# A nanobody against phosphoglycolate phosphatase, mutation by mutation

We begin with a nanobody of 116 residues, modelled against a bacterial phosphoglycolate phosphatase. It lies across several helices and loops, using its three CDR loops and part of its framework.

Here is the starting design: EVQLVESGGGLVQAGGSLRLFCAASGFIFEYDPMAWLRQAPGKRREWVALIYGETLRLYADSVKDRFTISRDNAKNTVSLQMNSLKPEDTAIYFCARTDSSGDTLWGQGTQVTVSS

And here is the target: MAITTVIFDLDGTITRPFLDFDVIRAEMGLSADAGPILEAMEHMSAEERIHAEQVLLKHENRAVDESILNDGTRRTLDALRRRGINIGILTRNKRENAQAVAKKHNLAFDAIVDRQDGPAKPDAFGVLRLCEIFAAKPSETLVVGDFLYDLLSAKAANATSVLLKNSEKTQKFAEYADFTITSLDEILHIIDNMDDNTERATDV

Predicted starting complex, target first:
Amino acid sequence: MAITTVIFDLDGTITRPFLDFDVIRAEMGLSADAGPILEAMEHMSAEERIHAEQVLLKHENRAVDESILNDGTRRTLDALRRRGINIGILTRNKRENAQAVAKKHNLAFDAIVDRQDGPAKPDAFGVLRLCEIFAAKPSETLVVGDFLYDLLSAKAANATSVLLKNSEKTQKFAEYADFTITSLDEILHIIDNMDDNTERATDV
Amino acid sequence: EVQLVESGGGLVQAGGSLRLFCAASGFIFEYDPMAWLRQAPGKRREWVALIYGETLRLYADSVKDRFTISRDNAKNTVSLQMNSLKPEDTAIYFCARTDSSGDTLWGQGTQVTVSS
């Protein structure tokens, strides 16, 4: 079974880590233990929500403006495209920011699912939606990210998870991942190994 | 400060059942993933089951249909019902919470031993 689709997280995966969610929560007036930003915002009053959205927009815009690609991003995307493998983005950010990153760095993504398209990671929705767009099975799909939610969304969709270990903190998620890498171009190695296994397993 | 304490481990015959509990000594946000992991002697720690929000329940393939993760918000506990236990389920079982910053809090673990 060959891999036909790779789904990438945006922030921290395509680009180097920039967003500091502890700072963002504090600026929104949330406590340190208030939970994930998007979910915490669902429980806010209308007034609180307007302020929180302005804070989030400010930080996300800066992340685009100051974005730097992770090592191996460009060569990996180029190699995937040469192989005819679909390149999807699944992000808790907004589509416009993913498009702005692509424009800034001269990248091309084949499809994007953002926080407004449906339930956010770790829900299976985004992975399944991208599989539908690409006419791909989850079993033909890698999901690559640097945070626990990326790995969980892959598992929820029965896709293969790949953790990018870009810090000591992210190393701790390795126990939840099917594969771990330290540079994006290592996914080409994973794809080659899975393509070699398109034959059924041979027992003696 | 939140602390996690596992209980319910012990010795059980193959085919038997156990229920593990993870008690939190503080607030657990519904959207912090809570997981059970296990480590058998000489093996890497592996993920077993995870609960997130109201509806998401995930299981490793090796335990699917035998184990059930659940949460009791009134008691501030997460539990793992383990049925049809096999000797290969023998391990120290850990409860873990990952907060929204990606920091993971671990319990100290509870031993489960399944005799053939």
């Amino acid at each position: 079974m060959a891999i036909t689709t790779v789904i990438f997280d945006l922030d921290g995966t395509i680009t180097r880590p920039f967003l500091d969610f502890d700072v963002i929560r504090a600026e929104m007036g949330l406590s340190a233990d208030a939970g994930p930003i998007l979910e915490a915002m669902e429980h806010m009053s209308a007034e609180e929500r307007i302020h929180a959205e302005q804070v989030l927009l400010k930080h996300e815009n800066r992340a685009v403006d100051e974005s730097i690609l992770n090592d191996g991003t460009r060569r990996t995307l180029d190699a995937l495209r040469r192989r005819g493998i679909n390149i999807g983005i699944l992000t808790r950010n907004k589509r416009e920011n993913a498009q702005a990153v692509a424009k800034k760095h001269n990248l091309a993504f084949d499809a994007i699912v953002d926080r407004q398209d449906g339930p956010a990671k770790p829900d299976a929705f985004g992975v399944l939606r991208l599989c539908e767009i690409f006419a791909a099975k989850p079993s033909e799909t890698l999901v690559v990210g640097d945070f626990l939610y990326d790995l969980l969304s892959a598992k929820a969709a029965n896709a293969t998870s790949v953790l990018l270990k870009n810090s000591e903190k992210t190393q701790k998620f390795a126990e939840y991942a099917d594969f771990t890498i330290t540079s994006l171009d290592e996914i080409l190695h994973i794809i080659d190994n899975m393509d070699d296994n398109t034959e059924r397993a041979t027992d003696v | 400060e939140v602390q996690l304490v596992e209980s319910g481990g012990g010795l059980v015959q193959a085919g038997g059942s156990l229920r593990l509990f993870c008690a939190a000594s503080g607030f657990i946000f519904e959207y912090d993933p809570m997981a059970w992991l296990r480590q058998a002697p000489g093996k890497r720690r592996e993920w077993v089951a995870l609960i997130y929000g109201e509806t998401l329940r995930l299981y490793a393939d090796s335990v699917k249909d035998r184990f059930t993760i659940s949460r009791d918000n009134a008691k501030n506990t997460v539990s793992l019902q383990m049925n049809s236990l096999k000797p290969e389920d023998t391990a120290i079982y850990f409860c873990a919470r990952t907060d929204s910053s990606g920091d993971t809090l671990w319990g100290q673990g509870t031993q489960v031993t399944v005799s053939s």

All structures and outcomes we discuss are computed predictions, with nothing measured at the bench. Numbering runs sequentially along each chain and follows no antibody scheme.

In CDR1, F29 rests on the target's A34–P36 loop, and P33 on target L148, Y149 and L152. CDR2 reaches from target E39 and P122 to K155. CDR3 makes polar contacts with target D22, R25 and K169, while the framework meets target K155, E175 and Y176.

This design is our initial reference. Each candidate is made from the current reference and replaces it only by ranking better.

## F29Y/Y31P/S100T

The candidate F29Y/Y31P/S100T ranks far worse. In the reference, binder F29 and Y31 cover the target's A34–P36 loop and E39, while S100 in CDR3 hydrogen-bonds to target R25 and the G35 backbone. The candidate cannot be placed reliably, so we have no new contacts to read. Proline removes an aromatic ring and restricts the backbone, which might distort CDR1, but any of these mutations could contribute.

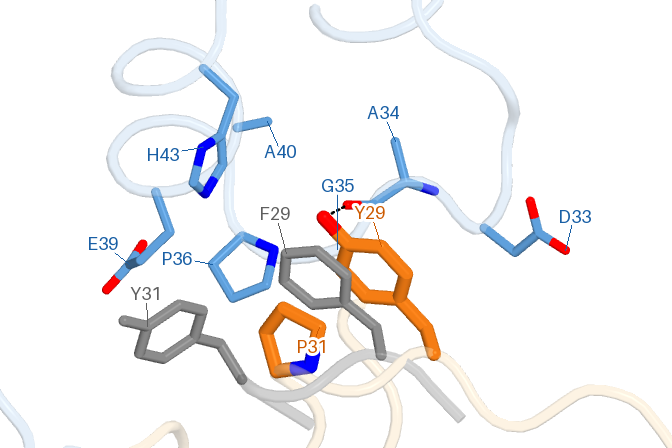
F29Y and Y31P near target A34, G35, P36 and E39, with old side chains in gray, new ones in orange and target residues in blue. The close-ups each come from a single predicted structure, whose polar contacts are dashed; the description keeps to bonds found in a majority of the models.

## L56I/T98G/D99L

With L56I/T98G/D99L, the modelled interface deteriorates sharply. Beforehand, L56 in CDR2 leans on target P122. In CDR3, T98 sits against target L148 and F173, and D99 grazes target F147. Afterwards, no dependable pose emerges. Glycine may both empty a hydrophobic contact and loosen CDR3, though we cannot separate its effect from the others.

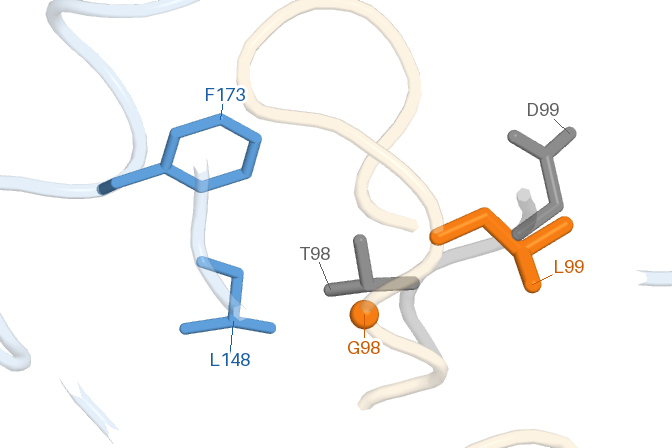
T98G and D99L, laid onto the earlier design's pose, beside target L148 and F173.

## S101D

S101D, in CDR3, is predicted to be damaging. The serine hydrogen-bonds to target D22 and R25, an acid and a base. Aspartate forms a salt bridge with R25 and retains the backbone bond to target K169, but it also puts negative charge beside D22. Elsewhere, binder R45 loses its packing against target E175, and binder S100 its bond to target G35. Repulsion and these losses plausibly outweigh the new salt bridge.

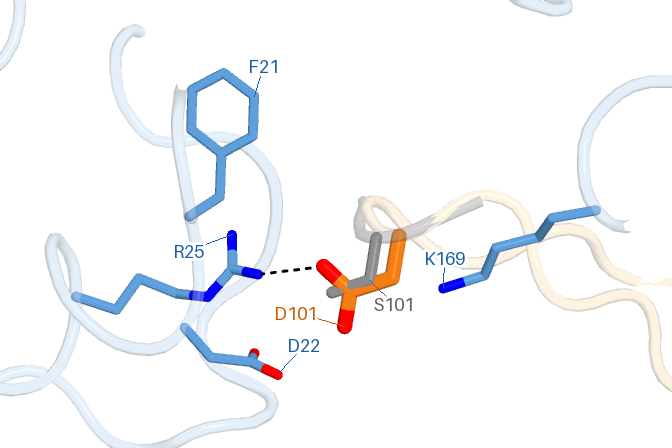
S101D among target F21, D22, R25 and K169.

## F29Y/S101N

F29Y/S101N ranks better and becomes the reference. The tyrosine covers target A34, G35 and P36, as phenylalanine did. The asparagine preserves the hydrogen bonds to target D22, R25 and K169, although binder S100 loses its bond to target G35.

A neutral amide can both donate and accept hydrogen bonds, which should suit a site of mixed charge. Still, the contacts do not explain the gain, and neither mutation can claim it alone.

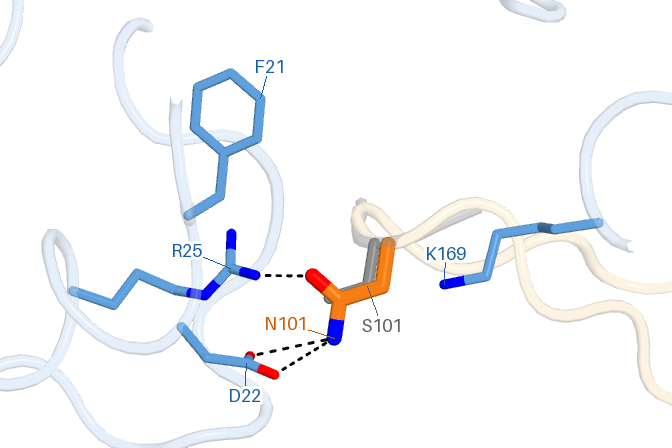
S101N with target F21, D22, R25 and K169.

## Y52D/T98L

Next comes Y52D/T98L, which ranks far worse. In the reference, Y52 of CDR2 hydrogen-bonds to target E39 and lies against P122 and Y149, while binder T98 touches target L148. The candidate's placement is uncertain. We can infer two possible problems: aspartate replaces a ring with a negative charge near the target's E39, and leucine may be too bulky for the threonine's place.

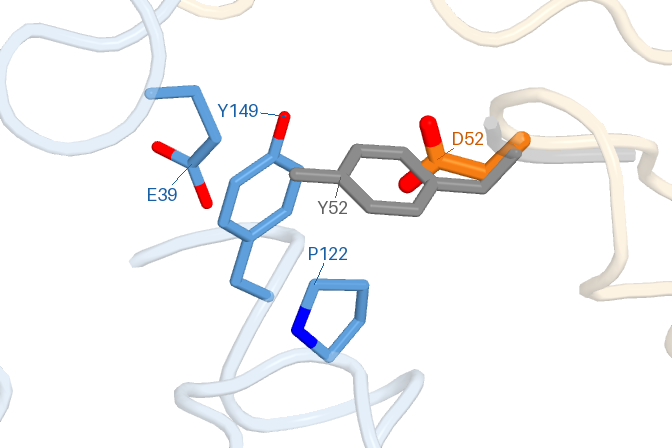
Y52D beside target E39, P122 and Y149.

## Y29G

Y29G is predicted to be tolerated, ranking about the same, so the reference keeps its tyrosine. Glycine gives up the contacts with target A34, G35 and P36, while nearby binder F27 settles against target D33. The ring at this CDR1 position therefore seems dispensable, either because it contributes little or because the new contact compensates.

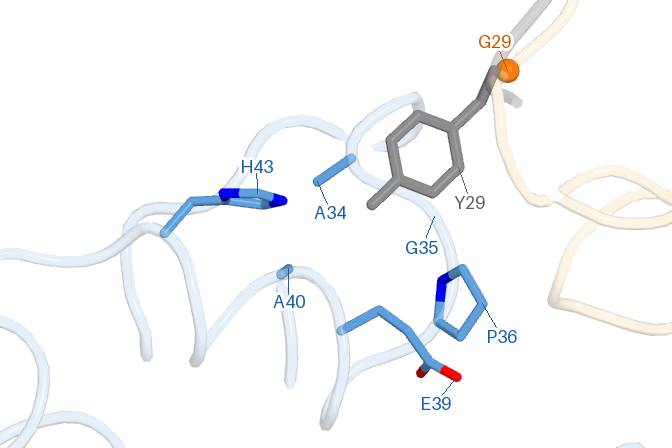
Y29G next to target A34, G35 and P36.

## L58V/S100T

For L58V/S100T, the prediction is severe damage. In CDR2, the shorter valine still reaches target K155 and A156 but loses L152. In CDR3, threonine retains the serine's bond to target R25 and its packing against G35 and P36. Binder D103 also switches its salt bridge from target K169 to K172. Lost hydrophobic reach is one plausible cause, and crowding by threonine's extra methyl group is another.

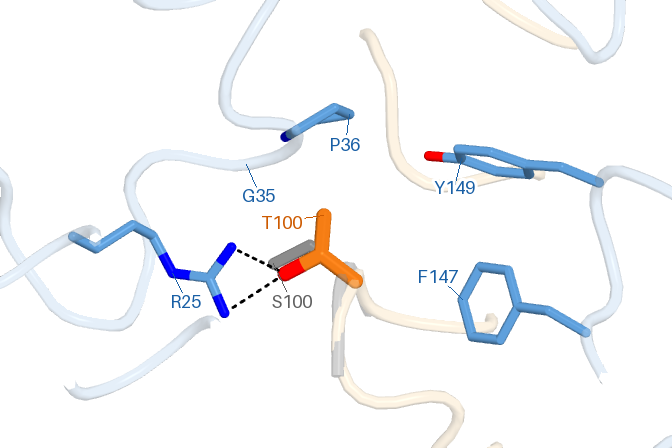
S100T among target R25, G35, P36, F147 and Y149.

## G102D

The single mutation G102D ranks far worse. This CDR3 glycine only brushes target F147, K169 and F173. Aspartate presses against K169 and adds a backbone hydrogen bond to target K172. However, binder D103 loses its salt bridge to K169, and binder S100 and R45 lose packing against target P36 and E175, respectively. The loop may need glycine's small size or flexibility to keep its other residues in place.

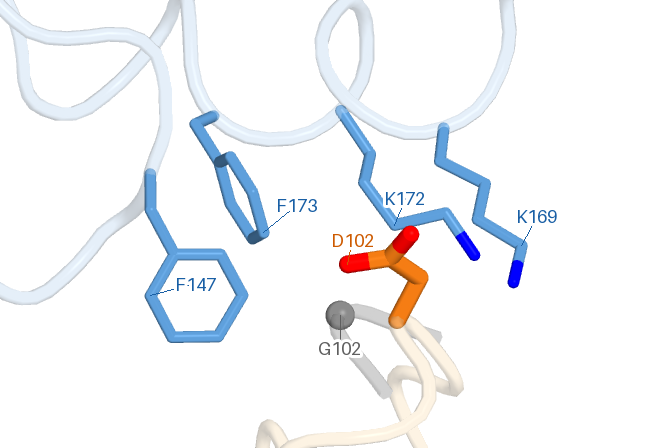
G102D with target F147, K169, K172 and F173.

## Y29F/L58R/N101S

The modelled interface deteriorates greatly with Y29F/L58R/N101S, and no trustworthy pose remains. Notice that two mutations are reversions, so this is the starting design plus L58R. The reversions surrender the earlier gain, but binder F29 and S101 were compatible with a defined pose. Suspicion thus falls on the arginine, which replaces a leucine lying against target L152, K155 and A156 and would bring positive charge near that lysine.

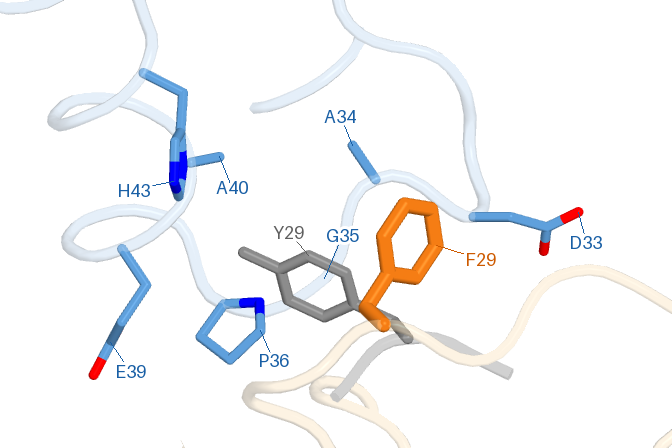
Y29F near target D33, A34, G35 and P36.

## Y59F

Y59F leaves the ranking essentially unchanged, and we do not carry it forward. This CDR2 tyrosine uses its backbone to hydrogen-bond to target K155, whereas phenylalanine makes only glancing contact there. Apparently neither the hydroxyl group nor that backbone bond matters much.

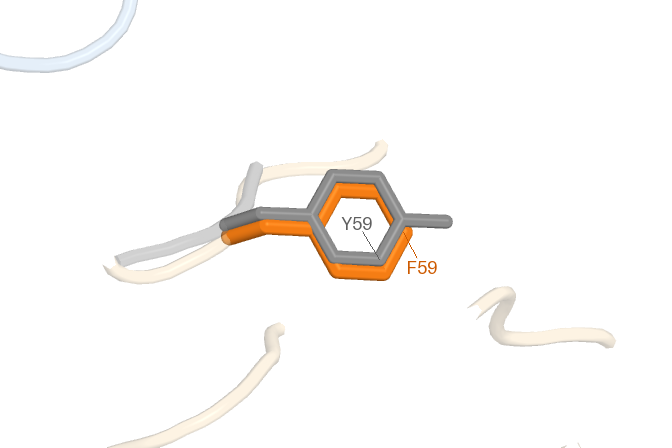
Y59F, with no target residue close enough to be drawn.

## D32F/N101R

D32F/N101R is predicted to be highly damaging. In CDR1, D32 has no lasting partner on the target, and phenylalanine finds target D33 and G35. In CDR3, arginine touches target D22 but loses the asparagine's hydrogen bonds and sits near the like charge of target R25.

The changes spread: binder Y31 and D103 gain contacts, while binder Y29 and L50 lose some and the framework's D61 loses its salt bridge to target K155. As with S101D, a charge at position 101 may conflict with one half of the target's acid–base pair, though D32F could share the blame.

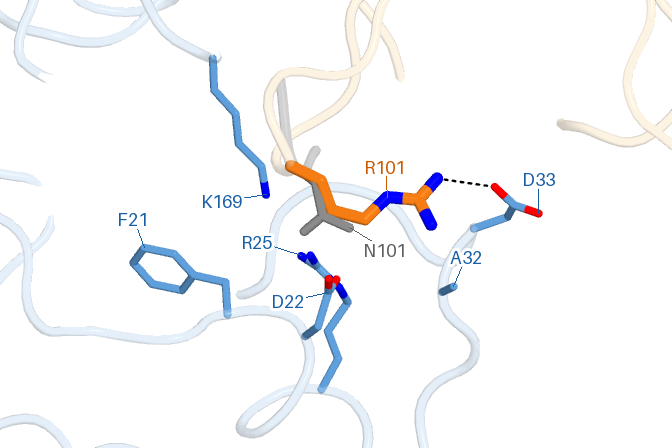
N101R near target D22, R25, D33 and K169.

## F27W/S100L

Now take F27W/S100L, which ranks far worse. Binder position 27 goes from no stable contact to skimming target D33. Leucine at 100 stays against target G35 and P36 and gains a backbone bond to K169, but its side chain cannot hydrogen-bond to target R25. Binder N101 also loses its bond to target D22, and packing against target E175 and Y176 thins. New polar contacts with target Y149, K172 and Y176 apparently cannot make up for these losses.

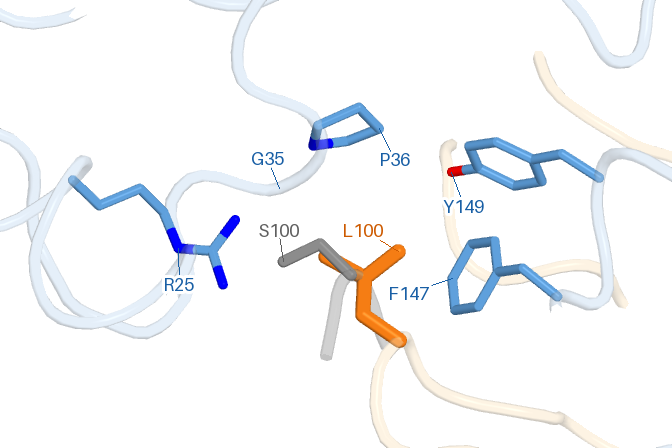
S100L among target R25, G35, P36, F147 and Y149.

## Y29L/T98S

With Y29L/T98S, we see a large deterioration of the modelled interface. The reference has binder Y29 on the target's A34–P36 loop and binder T98 on target L148, but the candidate's pose is too uncertain to interpret. Since position 29 tolerates even glycine, losing threonine's methyl group is a reasonable suspect. A poor fit for leucine remains possible too.

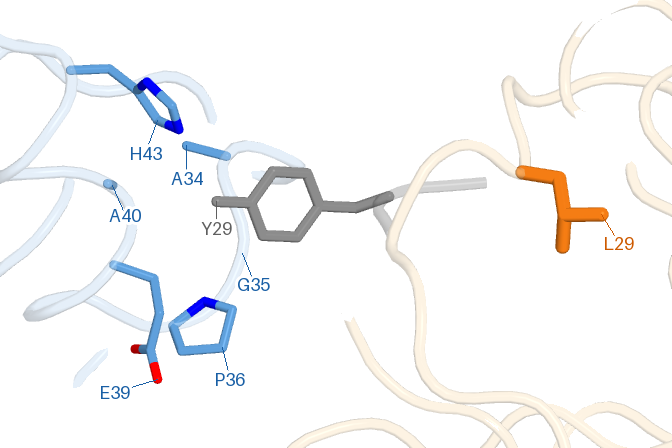
Y29L, laid onto the earlier design's pose, beside target A34, G35 and P36.

## D32L/Y52F

D32L/Y52F ranks far worse than the reference. Leucine gives binder position 32 a new contact with target G35. Phenylalanine at 52 stays against target P122 and Y149 but, lacking a hydroxyl, loses the bond to E39. Meanwhile, binder S100 trades packing against target P36 for a bond to the G35 backbone. The missing E39 bond may matter for this ring, but a hydrophobic residue at 32 could equally disturb CDR1.

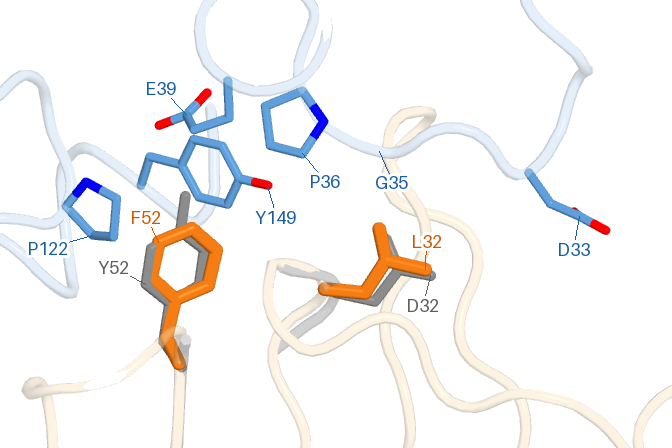
Y52F and D32L with target D33, G35, P36, E39, P122 and Y149.

## L50I/Y52W/T104E

L50I/Y52W/T104E is predicted to be advantageous, and all three mutations enter the reference. In CDR2, isoleucine preserves the contacts with target L152 and Y176. Tryptophan lies against target E39 and P122, giving up the tyrosine's bond to E39 and its contact with Y149. Binder Y31 gains a backbone bond to that same Y149. In CDR3, previously unengaged position 104 now meets target K172, although its glutamate is also near the like charge of target E175.

So the hydrogen bond to E39 is not essential. The larger ring may compensate through packing, but the credit belongs to the combination.

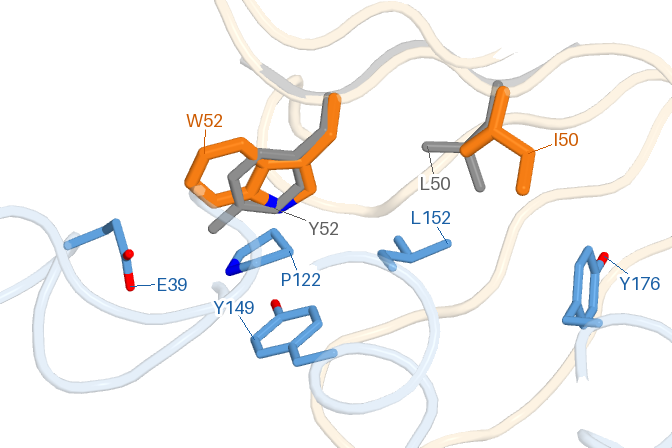
Y52W and L50I with target E39, P122, Y149, L152 and Y176.

## Y29N

With Y29N, the modelled interface improves, giving us a new reference. Where tyrosine rested on target A34, G35 and P36, asparagine hydrogen-bonds to the backbone of target D33 and A34 and still touches G35. Binder F27 also comes against target D33. That F27 contact appeared with Y29G too, without a gain, so the new hydrogen bonds are the likelier explanation.

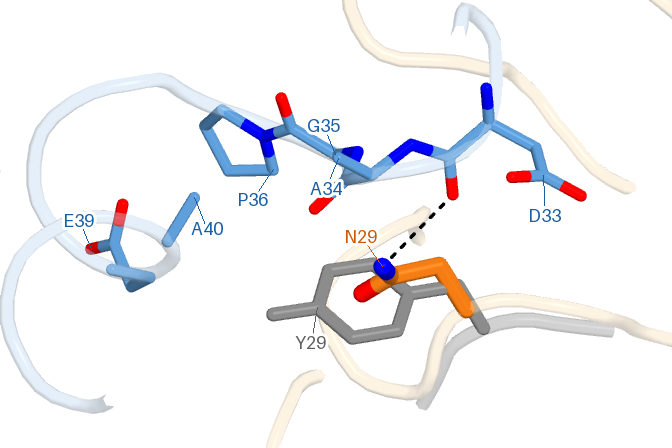
Y29N beside target D33, A34, G35 and P36.

## The resulting design: F29N/L50I/Y52W/S101N/T104E

The best design overall carries F29N/L50I/Y52W/S101N/T104E. It ranks far better than the start, and its interface is predicted with confidence.

Here is its sequence: EVQLVESGGGLVQAGGSLRLFCAASGFINEYDPMAWLRQAPGKRREWVAIIWGETLRLYADSVKDRFTISRDNAKNTVSLQMNSLKPEDTAIYFCARTDSNGDELWGQGTQVTVSS

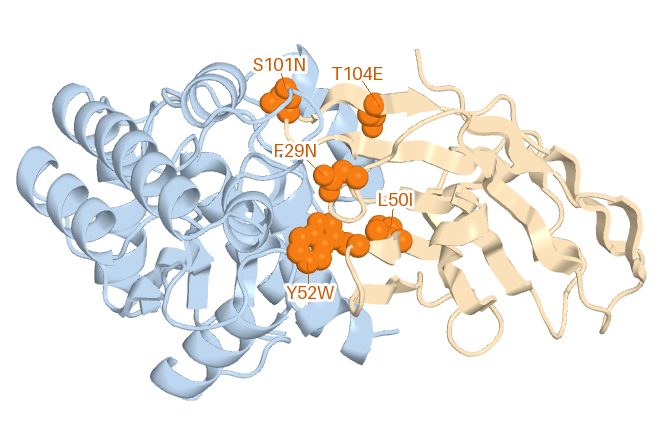
The whole final complex, with the target in pale blue, the binder in pale orange and side chains that differ from the start as orange spheres.

## What this target wants from a binder

At the polar sites, the predictions favor compact, neutral hydrogen-bonding side chains. Binder N29 engages the backbone of target D33 and A34, binder S100 meets target R25, and binder N101 spans target D22 and R25. Of these, N29 has the clearest support, since it brings a gain as a single mutation.

Across target L148, Y149, L152, F173 and Y176, they favor close nonpolar packing, supplied by binder P33, W47, I50, L58 and T98. Binder position 52 appears to suit a large aromatic ring against target E39 and P122. Salt bridges persist from binder R45, D61 and D103 to target E175, K155 and K169, respectively, though no mutation tests them directly.

The predictions argue most directly against aspartate at binder positions 101 and 102. With less certainty, because the mutations came in groups, they also disfavor proline at 31, hydrophobic residues at 32, aspartate at 52, arginine at 101, and replacing L58, T98 or S100. Several candidates gain contacts and still rank far worse, so weigh each new contact against those it displaces.